The target, an HPF/RaiA family ribosome-associated protein from an unclassified Flavobacterium: MEIITQFVRTNKNNTAQKLVTEKLELITKHFDWVIRANVIFKEDKVTYGKGKICEIILSCPGVLLFASADNESFEVAIAESIRDLEIQLHKRKSELQTF

The starting binder, a 126-residue nanobody: DVQLVESGGGLVQAGGSLRVSCAASGRSFDRLAMGWFRQAPGKEREFVAAIAGPNSLTYYADSVKGRFTISRDSAKNTVYLQMNSLKPEDTAVYYCAARPETGELRYNDPSDYDYWGQGTQVTVSS

The predicted pose of the binder on its target:
Amino acid sequence: MEIITQFVRTNKNNTAQKLVTEKLELITKHFDWVIRANVIFKEDKVTYGKGKICEIILSCPGVLLFASADNESFEVAIAESIRDLEIQLHKRKSELQTF
Amino acid sequence: DVQLVESGGGLVQAGGSLRVSCAASGRSFDRLAMGWFRQAPGKEREFVAAIAGPNSLTYYADSVKGRFTISRDSAKNTVYLQMNSLKPEDTAVYYCAARPETGELRYNDPSDYDYWGQGTQVTVSS
């Protein structure tokens, strides 16, 4: 699976890039129909320390799966987006197996 | 709260080229995925192309792959469909469609789109 990572209006973060890559490879291990992941890291300056955004788009045959999270750190935003995608992946797999 | 207006349709000879445009106006909280669908007389509306995501991911029906190109000018909120090597079987009303980029997007399913334009006629003569 191809994984493409971008940092938009924020500094590159090699730790975040490595973490999201490892998590994506792990959660997609059993979903060989996932073609590509696009990961976008953004930073938005907000009150209360939130503003680290991780958006992930999975390209699958006939469908795109979108997840996004905004949190105090990229690490937490990654975890939230990955959890969302894991739920969507299992739902999609169940739909494909039924038909 | 989103309106879509297509333009650029017309009559063209087989082998020719045409570009259709879709201008979006109004507000949406989420970024919009956008697509082109077409409907020939007596047929069901079919998927042509879609563009989605902040890096403009593109998808095409097999029948148009390599001949058609979808693109987006985010500064003008406009999506384009460049149609090359046109064939008589490309004759149809071309519809622009849009939906929010959230959750699961079935980009080739017209029932998955919330907003639709009125269509623009493309006629390819042999």

The site lay across the target's β-sheet, taking in N38, I40, E55 and I57, and ran from the loop residue G62 along the V63 to F66 strand, beside a helix bearing Q88, R92 and E95. The binder's CDR3 paired with that strand through backbone hydrogen bonds, G103 to target F66 and L105 to target L64. CDR2 rested on the face of the sheet, and R31 in CDR1 formed a salt bridge with target E55.

Numbering is sequential along each chain and follows no antibody scheme. All structures were predicted, and every effect came from comparing computed interfaces, with nothing measured. Each candidate was built on the best design so far, called the reference.

G103->D + Y107->W on the binder sent predicted binding far down from the starting design. Before the change, G103 had bonded to the backbone of target F66, and Y107 to that of G62. The candidate could not be placed reliably, so there were no new contacts to show which substitution was responsible.

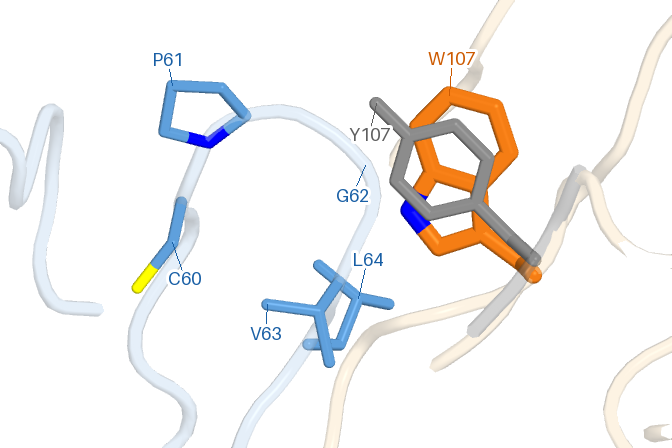
Y107->W laid onto the earlier pose beside target C60 to L64, with the old side chain gray, the new one orange and the target blue. Throughout, dashed lines are the polar contacts of just the one model drawn; a bond that most other predictions lack is treated as absent in the text.

For G53->D + N108->K, the computed verdict was unfavorable. D53 pressed against target I57, which the glycine had only grazed, while K108 gave up a faint contact with G62. Binder D30 also gained a salt bridge to target K42, and T102 reached target F66 and A67, so the contacts did not readily explain the decline.

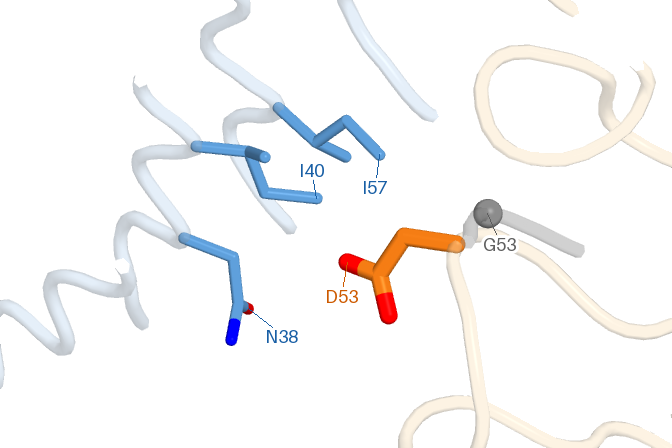
G53->D with target N38, I40 and I57.

Between the reference and G103->H + Y107->Q, the better predicted binder was the reference, by a wide margin. This pair altered the residues holding target F66 and G62, and no trustworthy complex emerged to separate their effects.

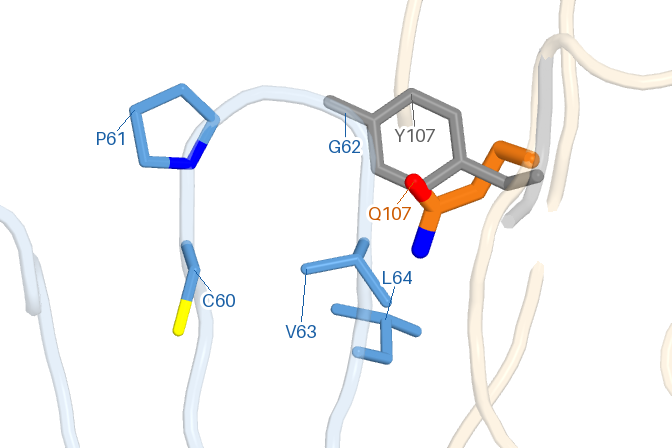
Y107->Q superimposed on the earlier pose, near target G62, V63 and L64.

Y107->Q alone also lowered expected binding sharply, leaving the binding mode uncertain. The tyrosine had lain against target G62 and V63 as well as making its hydrogen bond. Glutamine can hydrogen-bond too, so the broad aromatic surface was probably what it failed to replace.

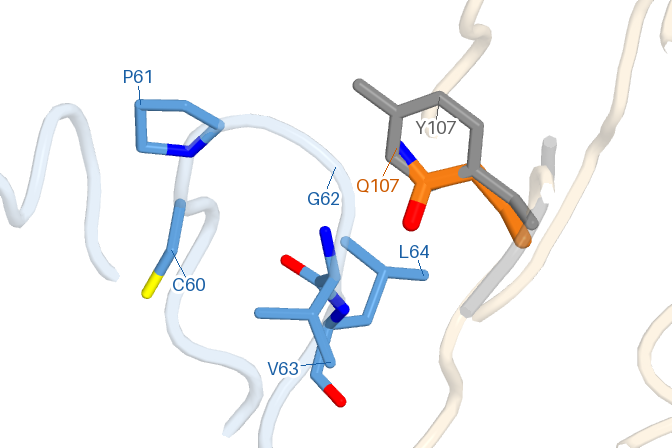
Y107->Q beside the target segment C60 to L64.

On L57->Y + Y107->W, the prediction was favorable, and this candidate became the reference. L57 had merely brushed the sheet, whereas Y57 leaned on target R36 and N38 and hydrogen-bonded to N38, a natural role for tyrosine on a partly polar surface. W107 lacked the old hydrogen bond in this model but covered target G62, V63 and L64, and neighboring R106 gained contact with target V63 and a salt bridge to E95, though near the like charge of R92.

Neither substitution could take sole credit. Tryptophan's acceptance here did suggest that G103->D had been the trouble in the first candidate.

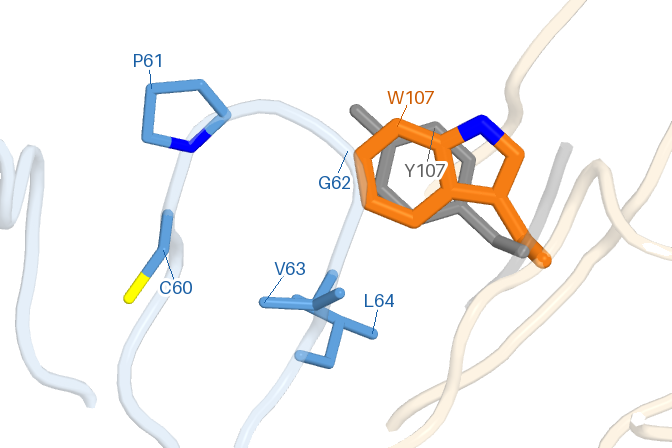
Y107->W with target G62, V63 and L64.

Set against P54->I + T102->I, the new reference was predicted to bind far better. P54 had sat on target I40 and I57, while T102 scarcely reached F66. Either loop might have been disturbed, but without a dependable structure the cause stayed open.

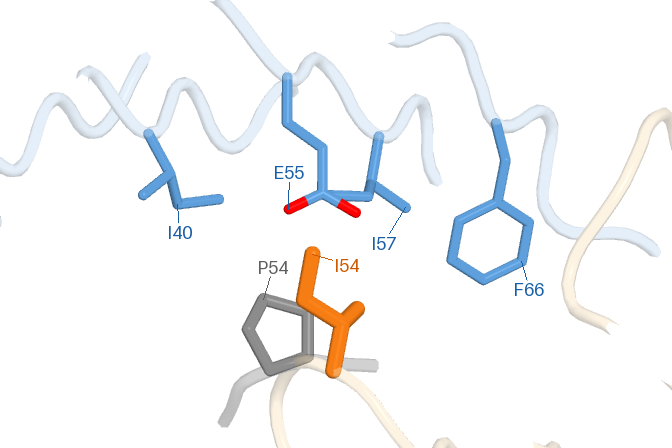
P54->I laid onto the earlier pose, with target I40, E55, I57 and F66.

With Y59->I + G103->L, modelled binding fell steeply, and no convincing arrangement was found. The pair removed a ring that had rested on target L64 and added bulk where the binder's backbone met F66. Either could have been costly.

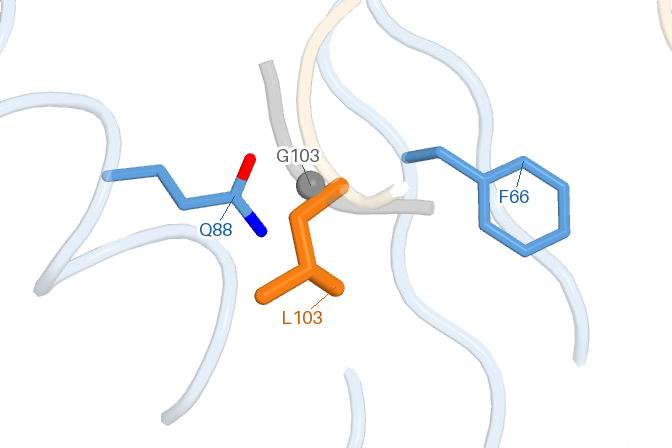
G103->L near target F66 and Q88.

For G103->R by itself, the predicted verdict was unfavorable. The backbone hydrogen bond to target F66 disappeared, and the arginine only skimmed L64 and F66. Binder Y59 also lost target L64, and E104 lost its salt bridge to R92. Glycine, having no side chain, probably allowed a close approach or backbone conformation on which the surrounding contacts depended.

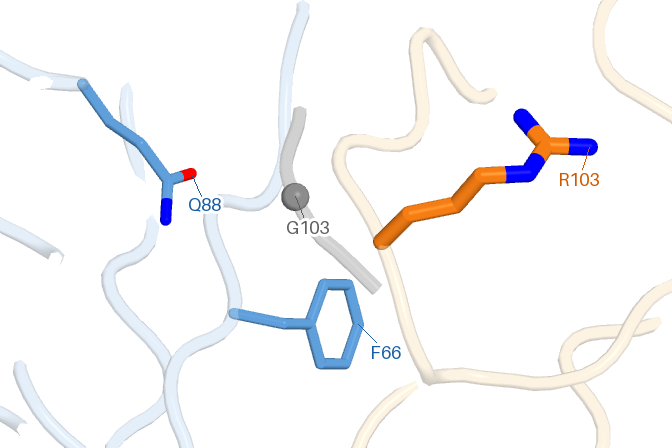
G103->R with target F66 and Q88.

Of the reference and G103->R + E104->D, the reference was much the stronger in prediction. E104 had stretched along target V63 and L65 to pair with R92. Aspartate keeps the charge but is a methylene shorter, and lost reach may have compounded the arginine's cost, although the complex was too uncertain to confirm it.

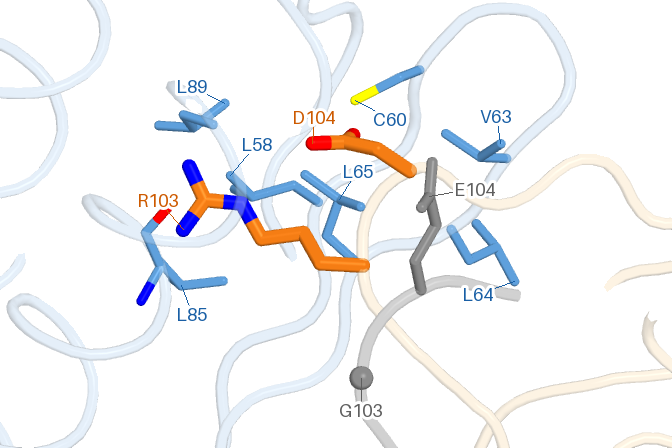
G103->R + E104->D overlaid on the earlier pose, with target V63 to L65, L85 and L89.

E104->K drove computed binding far below the reference, with no settled placement. The glutamate had lain near both target R92 and E95, attracted by the first and presumably repelled by the second. The result of reversing its charge suggested that pairing with R92 mattered more than relieving that repulsion.

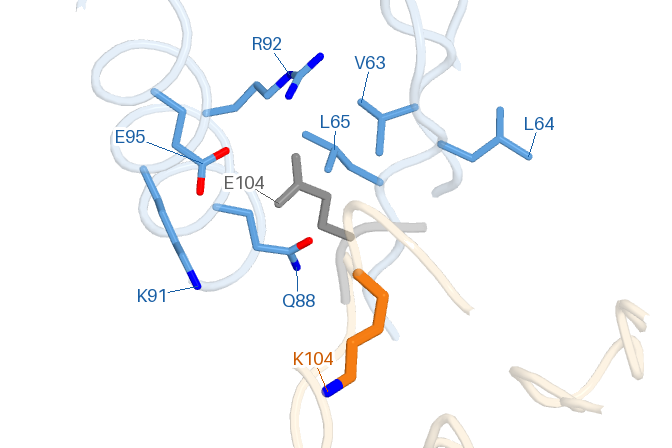
E104->K among target V63, L65, Q88, K91, R92 and E95.

The forecast for G103->W + L105->A was strongly unfavorable. Both original residues had paired with the target strand, and the leucine side chain had also touched F66. No reliable pose resulted, but crowding at 103 and lost hydrophobic contact at 105 were both plausible causes.

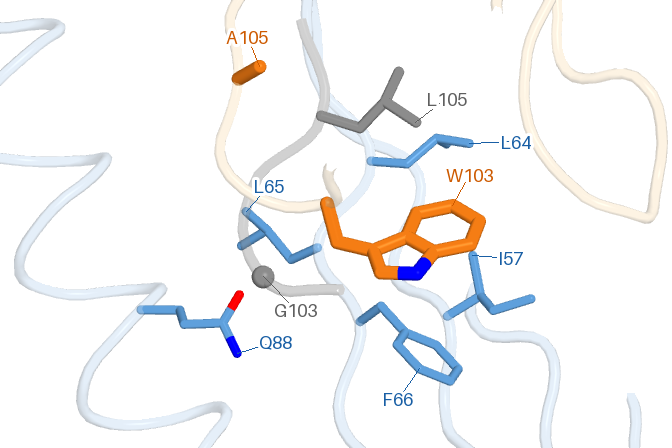
G103->W + L105->A beside target I57, L64, L65 and F66.

Compared with L105->I, the reference was again expected to bind far better. Leucine had bonded to the backbone of target L64 and nestled against F66, yet its isomer could not be docked with confidence. Isoleucine branches right next to the backbone, so shape probably mattered here as well as hydrophobicity.

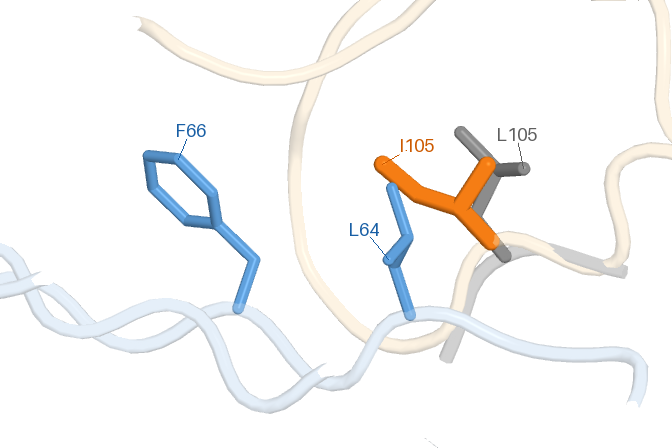
L105->I with target L64 and F66.

N55->V + L105->F raised predicted binding, and both substitutions were carried forward. V55 settled against target N38, which the asparagine had hardly reached. F105 kept the backbone bond and spread over both L64 and F66, consistent with a hydrophobic patch that accepted bulk farther from the backbone. Binder Y57 meanwhile exchanged target R36 for S59 and L64. The two substitutions' shares of the gain could not be separated.

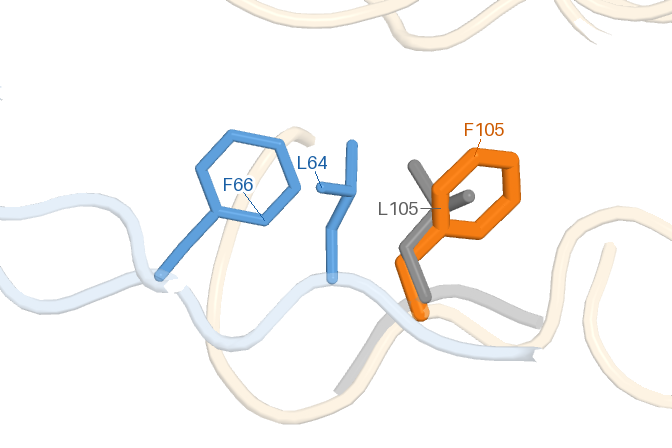
L105->F with target L64 and F66.

For Y57->K + G103->Y, the modelled verdict was heavily unfavorable, and the candidate had no well-defined position on the target. Y57 had hydrogen-bonded to target N38 and contacted S59 and L64. Losing it may have hurt, but the glycine that paired with F66 was gone too, so lysine could not be judged separately.

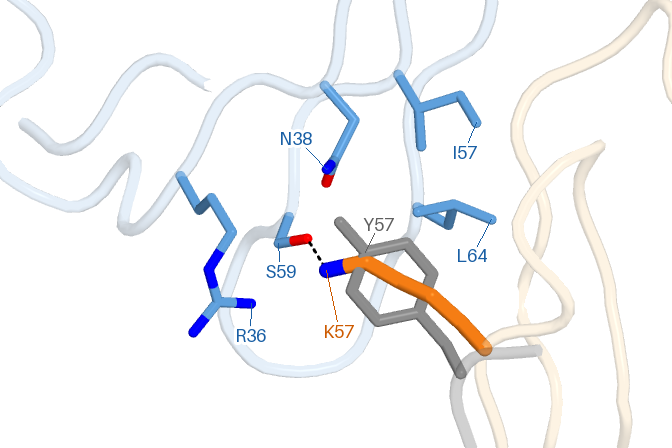
Y57->K among target R36, N38, I57, S59 and L64.

Between the reference and R31->S + E101->D, the predictions greatly preferred the reference. S31 lost the salt bridge to target E55 and found no stable replacement, whereas D101 still touched F66. Binder W107 also lost a hydrogen bond to the target's G62 backbone, which it had acquired by this stage. The missing salt bridge was the most direct suspect, though an effect of the shorter D101 on CDR3 remained possible.

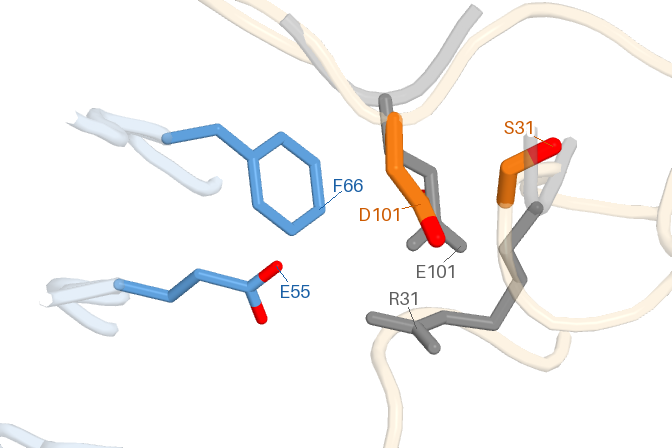
R31->S + E101->D with target E55 and F66.

A52->N + E104->R cut expected binding severely and yielded no credible complex. A52 had been only marginally in contact with target L64 and F66, while E104 had held the R92 salt bridge and a backbone hydrogen bond to Q88. The result echoed E104->K, as expected if positive charge was unwelcome there, although N52 might have contributed.

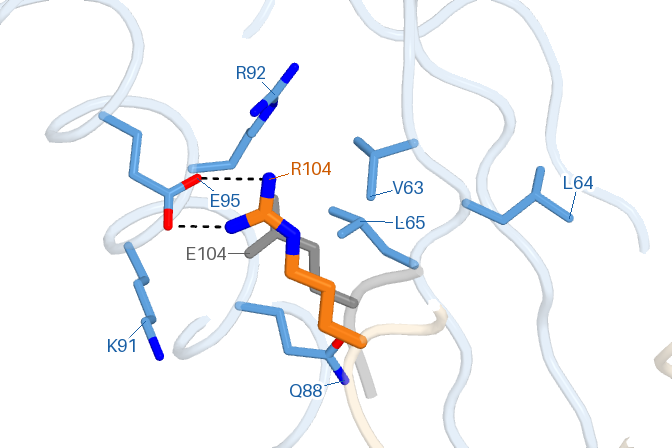
E104->R near target V63, L65, Q88, R92 and E95.

For P54->F, the computed verdict was favorable, and the substitution was kept. Proline had contacted target I40 and I57; phenylalanine retained both and extended to N38, V39 and E55. Binder Y57 also drew against target N38 and I57. The broad ring probably covered this face of the sheet more completely.

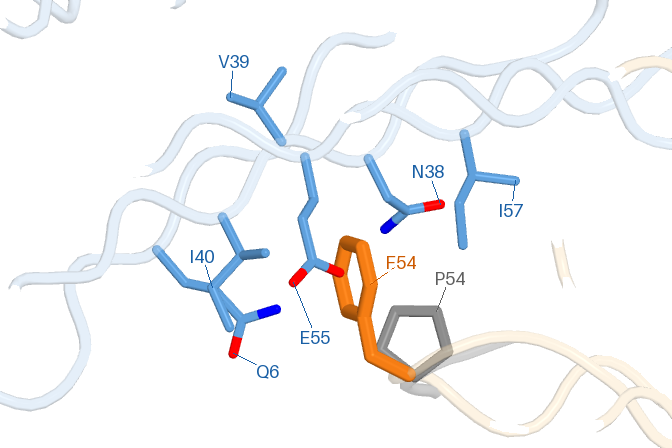
P54->F with target Q6, N38, V39, I40, E55 and I57.

That candidate was the best overall, carrying P54->F + N55->V + L57->Y + L105->F + Y107->W. Its interface was modelled with confidence, and it was predicted to bind far better than the starting nanobody.

Its sequence: DVQLVESGGGLVQAGGSLRVSCAASGRSFDRLAMGWFRQAPGKEREFVAAIAGFVSYTYYADSVKGRFTISRDSAKNTVYLQMNSLKPEDTAVYYCAARPETGEFRWNDPSDYDYWGQGTQVTVSS

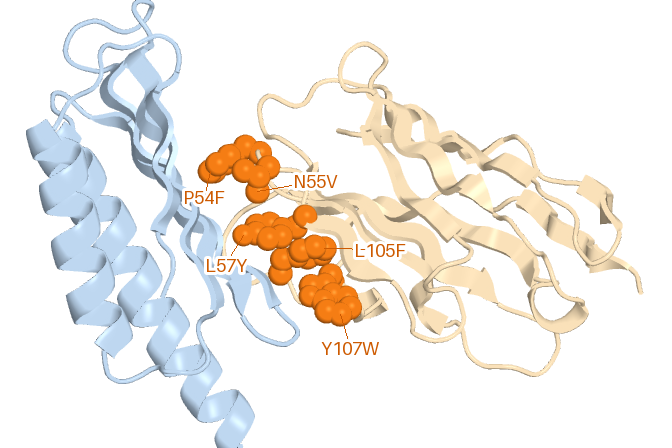
The whole final complex, with the target pale blue, the binder pale orange and the side chains that differ from the start as orange spheres.

Against this target, the predictions favored a CDR3 paired backbone to backbone with target L64 and F66. On the binder, that meant glycine at 103, glutamate at 104 to reach target R92, leucine or phenylalanine at 105 against the hydrophobic strand, and tyrosine or tryptophan at 107 beside target G62 and V63. In CDR2 they favored aromatic cover for the sheet: F54 over target I40 and I57, Y57 hydrogen-bonded to N38 with V55 alongside, and Y59 on L64.

They disfavored shortening the 107 ring to glutamine, β-branched isoleucine at 105, positive charge at 104, and every candidate that replaced G103. Binder R31 and E101 also seemed worth keeping, although they were only tested together.